Substitutions at a nanobody interface with a ClpS domain

The target is a ClpS adaptor core domain-containing protein from Chamaesiphon.

Target sequence: MSVETIEQRSTSRKLAPNYRVLLHNDDFNSMEHVVQVLMTNIPHMSETKAISVMMEAHQNEMALVIVCNQEHAEHYCDVLKSHGLTSTIEPAE

Starting nanobody: DVQLQASGGGSVQAGGSLRLSCVASQNISRFSAVGWYRQVPGSQRERVALIYLDYASYAGSVEGRFTISRDNAKNSIYLQMNNLKPEDSAVYYCRAESSTAYWGQGTQVTVSS

All structures and effects here are computed predictions, and no binding was measured.

Ser57→Asn with Ala59→Asn (nanobody residues are numbered sequentially) is predicted to be very damaging. In the parent, the best design so far, both CDR2 residues only graze the target's Gln59, and Ser57 also brushes its Met55. The variant has no reliable pose, which such light contacts do not explain.

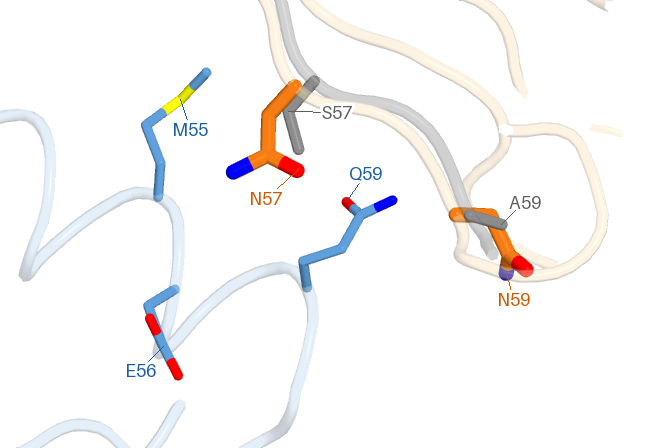
Ser57→Asn and Ala59→Asn near target Met55, Glu56 and Gln59, with old side chains gray, new ones orange and target residues blue. In every panel, a dashed line is a polar contact in that particular model; some don't hold up in repeat predictions, and the text doesn't count them.

With Leu50→Ala, Tyr52→Glu and Tyr58→Asn, predicted binding is sharply reduced. The parent's Leu50 and Tyr52 cover the target's Met31 and Met55, Tyr52 also reaches Glu32, Val35, Ile51 and Met54, and Tyr58 makes a backbone hydrogen bond to Gln59. Removing bulk and putting a charge on this largely hydrophobic patch may be why no convincing complex forms.

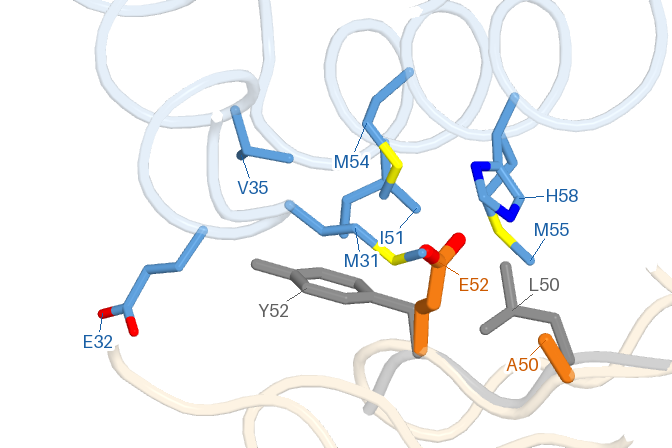
Tyr52→Glu and Leu50→Ala overlaid on the parent's pose, with target Met31, Ile51, Met54 and Met55.

Leu50→Trp plus Leu53→Phe is predicted to diminish binding greatly. Leu53 only skims the target's Ile51, whereas Leu50 rests against Met31 and Met55, where an indole may not fit. Without a dependable pose, that remains a guess.

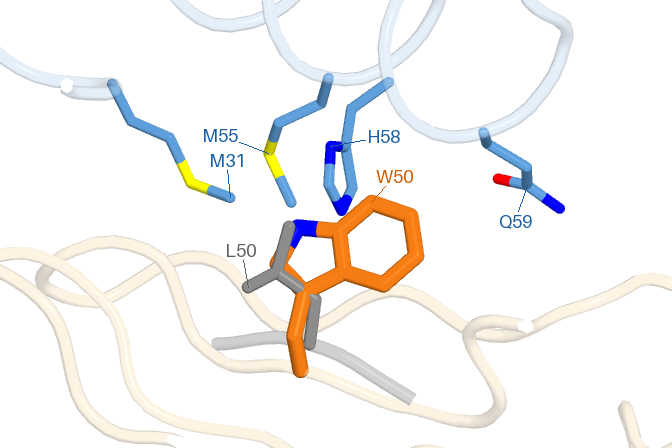
Leu50→Trp overlaid on the parent's pose, with target Met31, Met55, His58 and Gln59.

Combining Leu50→Ile, Ser57→Gly and Ser98→Val is predicted to be highly damaging. Isoleucine keeps leucine's size but branches closer to the backbone, and glycine could loosen CDR2. Ser98, in CDR3, hardly meets the target's Ser30. The docking becomes uncertain, and no single cause stands out.

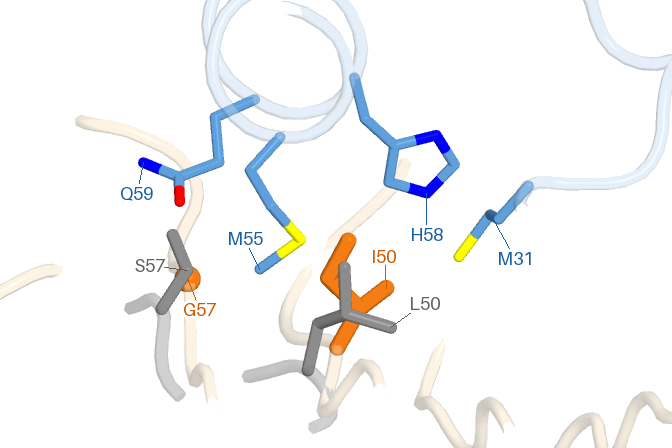
Leu50→Ile and Ser57→Gly beside target Met31, Met55, His58 and Gln59.

Tyr55→Asn with Ala59→Leu is predicted to diminish binding. The parent's Tyr55 lies against the target's Ile51 and Met55, which a short amide would probably cover poorly. The pose is unresolved, and the added bulk at position 59 could also contribute.

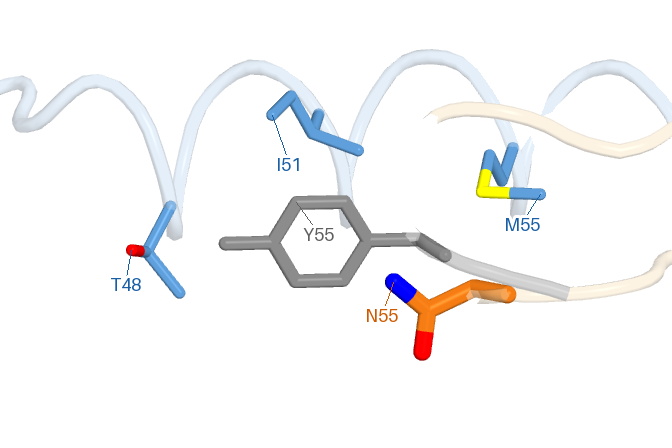
Tyr55→Asn near target Thr48, Ile51 and Met55.

For Tyr58→Glu, Arg95→Tyr and Glu97→Gln, predicted binding is much reduced, with no trustworthy pose. The parent's Glu97 sits against the target's Ser30 and Met31 and hydrogen-bonds to the Met31 backbone, while Arg95 just reaches Met31. Neutral glutamine may be a weaker acceptor there, though all three substitutions alter charge.

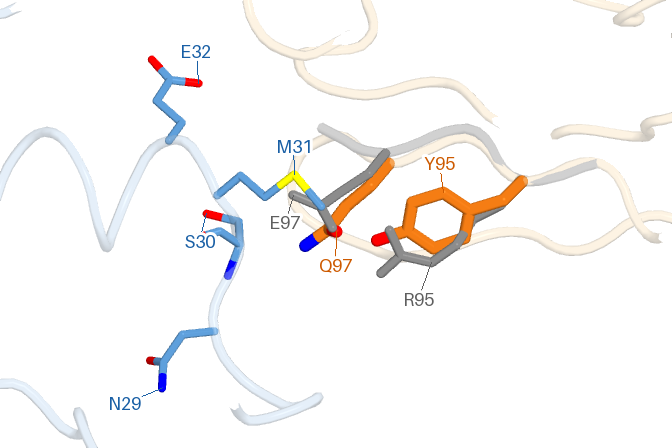
Glu97→Gln and Arg95→Tyr overlaid on the parent's pose, with target Asn29, Ser30, Met31 and Glu32.

Tyr52→Met, Ser57→Gly and Glu97→Met together are predicted to be severely damaging. They remove both the ring spanning the target's hydrophobic patch and the carboxylate by its Met31 backbone. Either loss could explain why the variant does not settle into a pose.

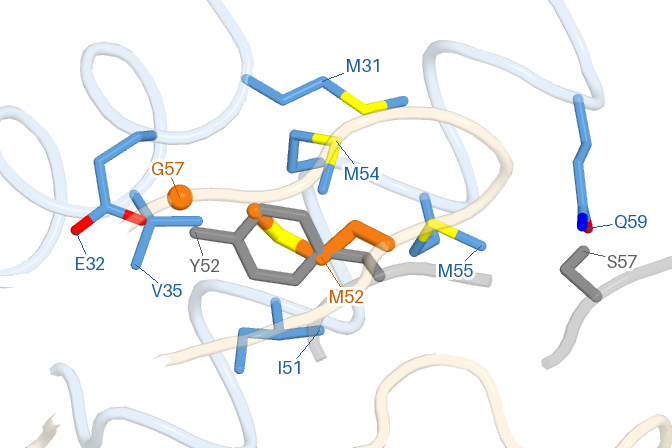
Tyr52→Met and Ser57→Gly with target Met31, Val35, Ile51, Met54 and Met55.

Ser57→Asn alone is predicted to diminish binding. The serine's marginal contacts with the target's Met55 and Gln59 offer little explanation, but the slightly larger amide is enough to leave this parent without a reliable pose.

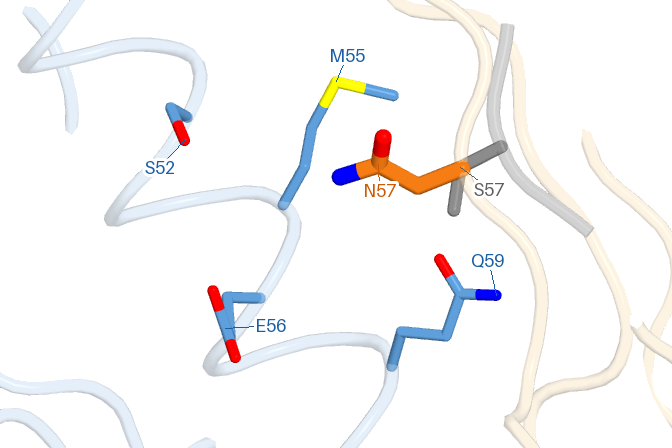
Ser57→Asn near target Ser52, Met55, Glu56 and Gln59.

Predicted binding is strongly reduced by Ile28→Leu, Ala56→Ile and Ala101→Ile. Nanobody residues 28 and 101 have no consistent target contact, and Ala56 only brushes the target's Met55. The pose becomes doubtful, perhaps through altered loop shape, since the contacts do not account for it.

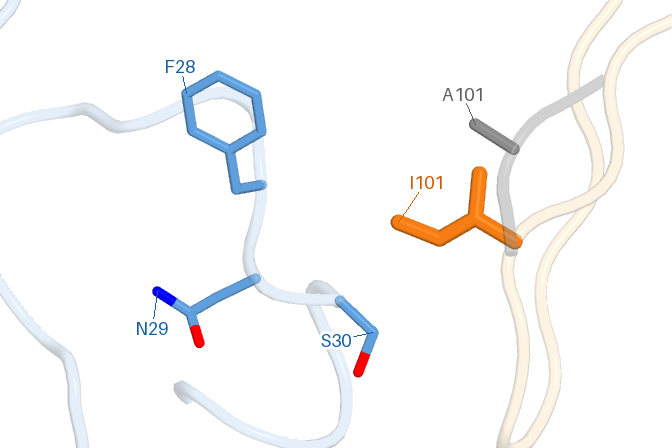
Ala101→Ile with target Phe28, Asn29 and Ser30.

Leu53→Met with Arg95→Tyr is predicted to be damaging. The original side chains lightly touch the target's Ile51 and Met31, respectively. More hydrophobic surface near Met31 might seem attractive, but no credible complex emerges to show what happens.

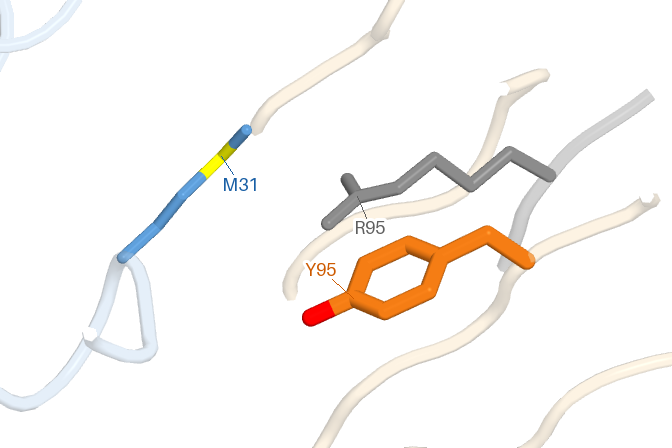
Arg95→Tyr beside target Met31.

The set Ala33→Met, Tyr52→Val and Ser57→Phe is predicted to diminish binding heavily. Valine probably cannot span the patch that Tyr52 covers, and the other substitutions add bulk near the target's Met31 and Met55. The pose is again indeterminate, so the parent is still the starting nanobody.

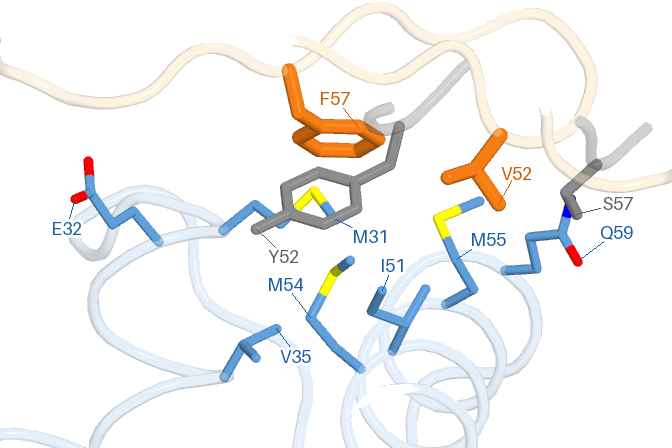
Tyr52→Val and Ser57→Phe with target Met31, Val35, Ile51, Met55 and Gln59.

With Tyr55→Arg, Tyr58→Thr and Ala59→Asn, predicted binding is improved, and this variant becomes the parent. Arg55 keeps tyrosine's packing against the target's Ile51 and Met55 and adds hydrogen bonds to Ser52 and the Thr48 backbone. Its long hydrocarbon stem and polar tip seem suited to the rim of a hydrophobic patch. Thr58 gives up the backbone hydrogen bond to Gln59, while Asn59 now leans on the target's His58.

The pose also shifts. The nanobody's Ala33 packs against Met31, its Gln44 meets Phe28, and its Arg47 bonds to the Asp26 backbone, while its Tyr37 loses a hydrogen bond to His58. The gain belongs to the three substitutions as a group.

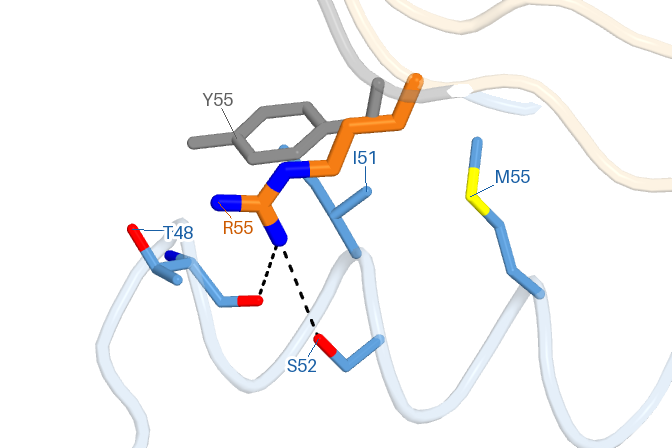
Tyr55→Arg with target Thr48, Ile51, Ser52 and Met55.

Ile28→Leu with Ser32→Lys, both in CDR1, is predicted to boost binding substantially, and both are carried forward. Ser32 hardly reached the target's Glu32, but the longer, positively charged lysine forms a salt bridge with it. That is the likeliest explanation, although Leu28, which still makes no stable target contact, could help indirectly.

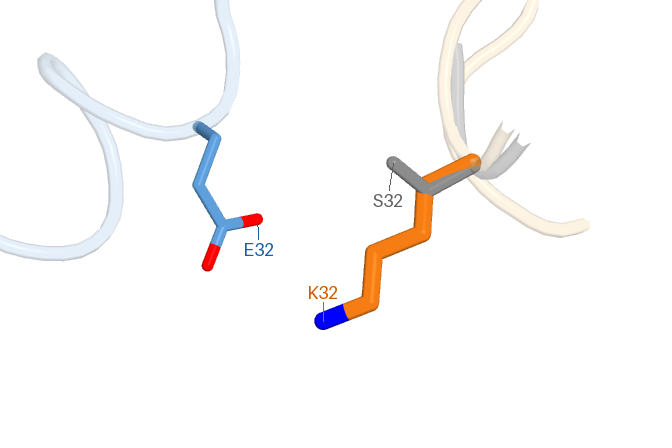
Ser32→Lys beside target Glu32.

Ser57→Asn on this parent is predicted to be advantageous and is kept. By now Ser57 packs against the target's Met55 and hydrogen-bonds to its backbone and to His58. Asparagine preserves all of this, while the nanobody's Arg47 gains hydrogen bonds to the target's Asn25 and His58. The same substitution was unfavorable in the starting design, so its value appears to depend on the shifted pose or the intervening substitutions.

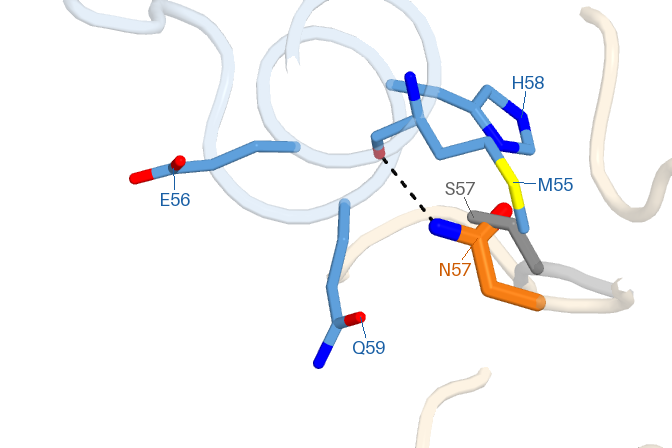
Ser57→Asn with target Met55, Glu56, His58 and Gln59.

Ala33→Val, Leu50→Phe and Glu97→Trp are together predicted to be very damaging, leaving no dependable pose. All three enlarge side chains that pack against the target's Met31, so crowding is plausible. Tryptophan also cannot replace Glu97 as an acceptor for the backbone of Met31 and Glu32.

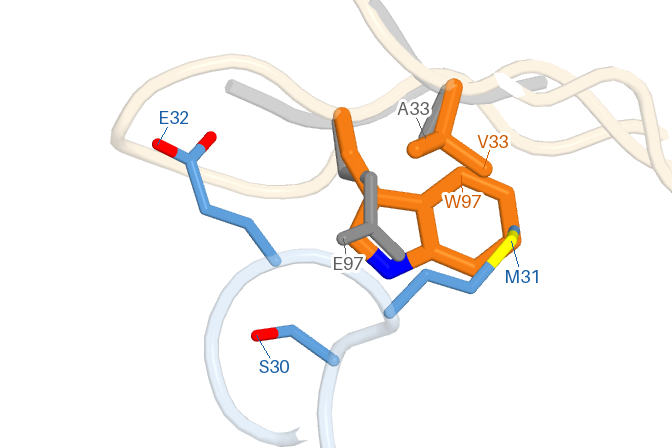
Glu97→Trp and Ala33→Val overlaid on the parent's pose, with target Ser30, Met31 and Glu32.

With Leu50→Tyr alone, predicted binding is greatly reduced. Tyrosine keeps leucine's contacts with the target's Met31, Met55 and His58 and even reaches Met54. However, the nanobody's Arg47 trades its hydrogen bonds to Asn25 and His58 for one to the Asn29 backbone, and Glu97 stops packing against Met31. The larger ring seems to gain local contact at the expense of the surrounding interface.

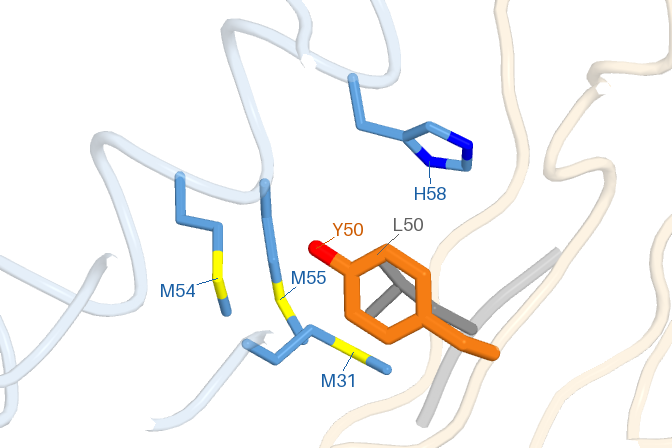
Leu50→Tyr with target Met31, Met54, Met55 and His58.

The best design overall carries Ile28→Leu, Ser32→Lys, Tyr55→Arg, Ser57→Asn, Tyr58→Thr and Ala59→Asn. It has a confidently modelled interface, and its predicted binding is much improved over the start.

Final nanobody: DVQLQASGGGSVQAGGSLRLSCVASQNLSRFKAVGWYRQVPGSQRERVALIYLDRANTNGSVEGRFTISRDNAKNSIYLQMNNLKPEDSAVYYCRAESSTAYWGQGTQVTVSS

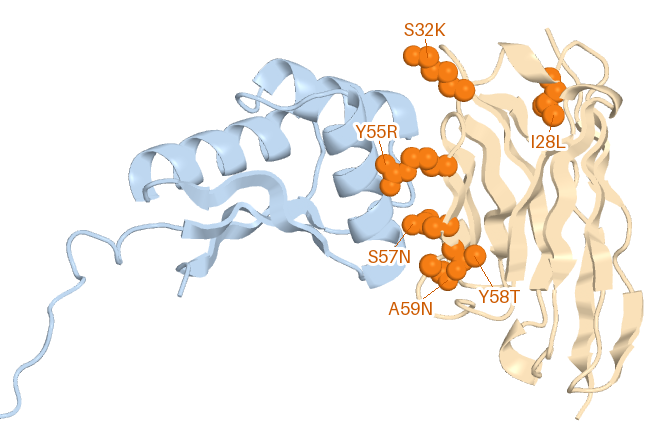
The final complex, with the target pale blue, the nanobody pale orange and the substituted side chains as orange spheres.

For this target, the predictions favor closely fitted hydrophobic cover over Met31, Val35, Ile51, Met54 and Met55, supplied by the nanobody's Ala33, Leu50 and Tyr52. Around that center they favor polar partners: Lys32 for the target's Glu32, Glu97 for the backbone of Met31 and Glu32, Arg55 for Ser52, and Asn57, in this pose, for His58 and the Met55 backbone. The framework matters too, with Arg47 engaging the target's Asn25 to Asp27 and His58, Gln44 meeting Phe28, and Gly60 and Glu63 bonding to Gln59.

The predictions disfavor a bulky ring at position 50. Every variant replacing Tyr52 or Glu97 also fares much worse, though those replacements always come with other substitutions, so the case for keeping both is suggestive rather than isolated.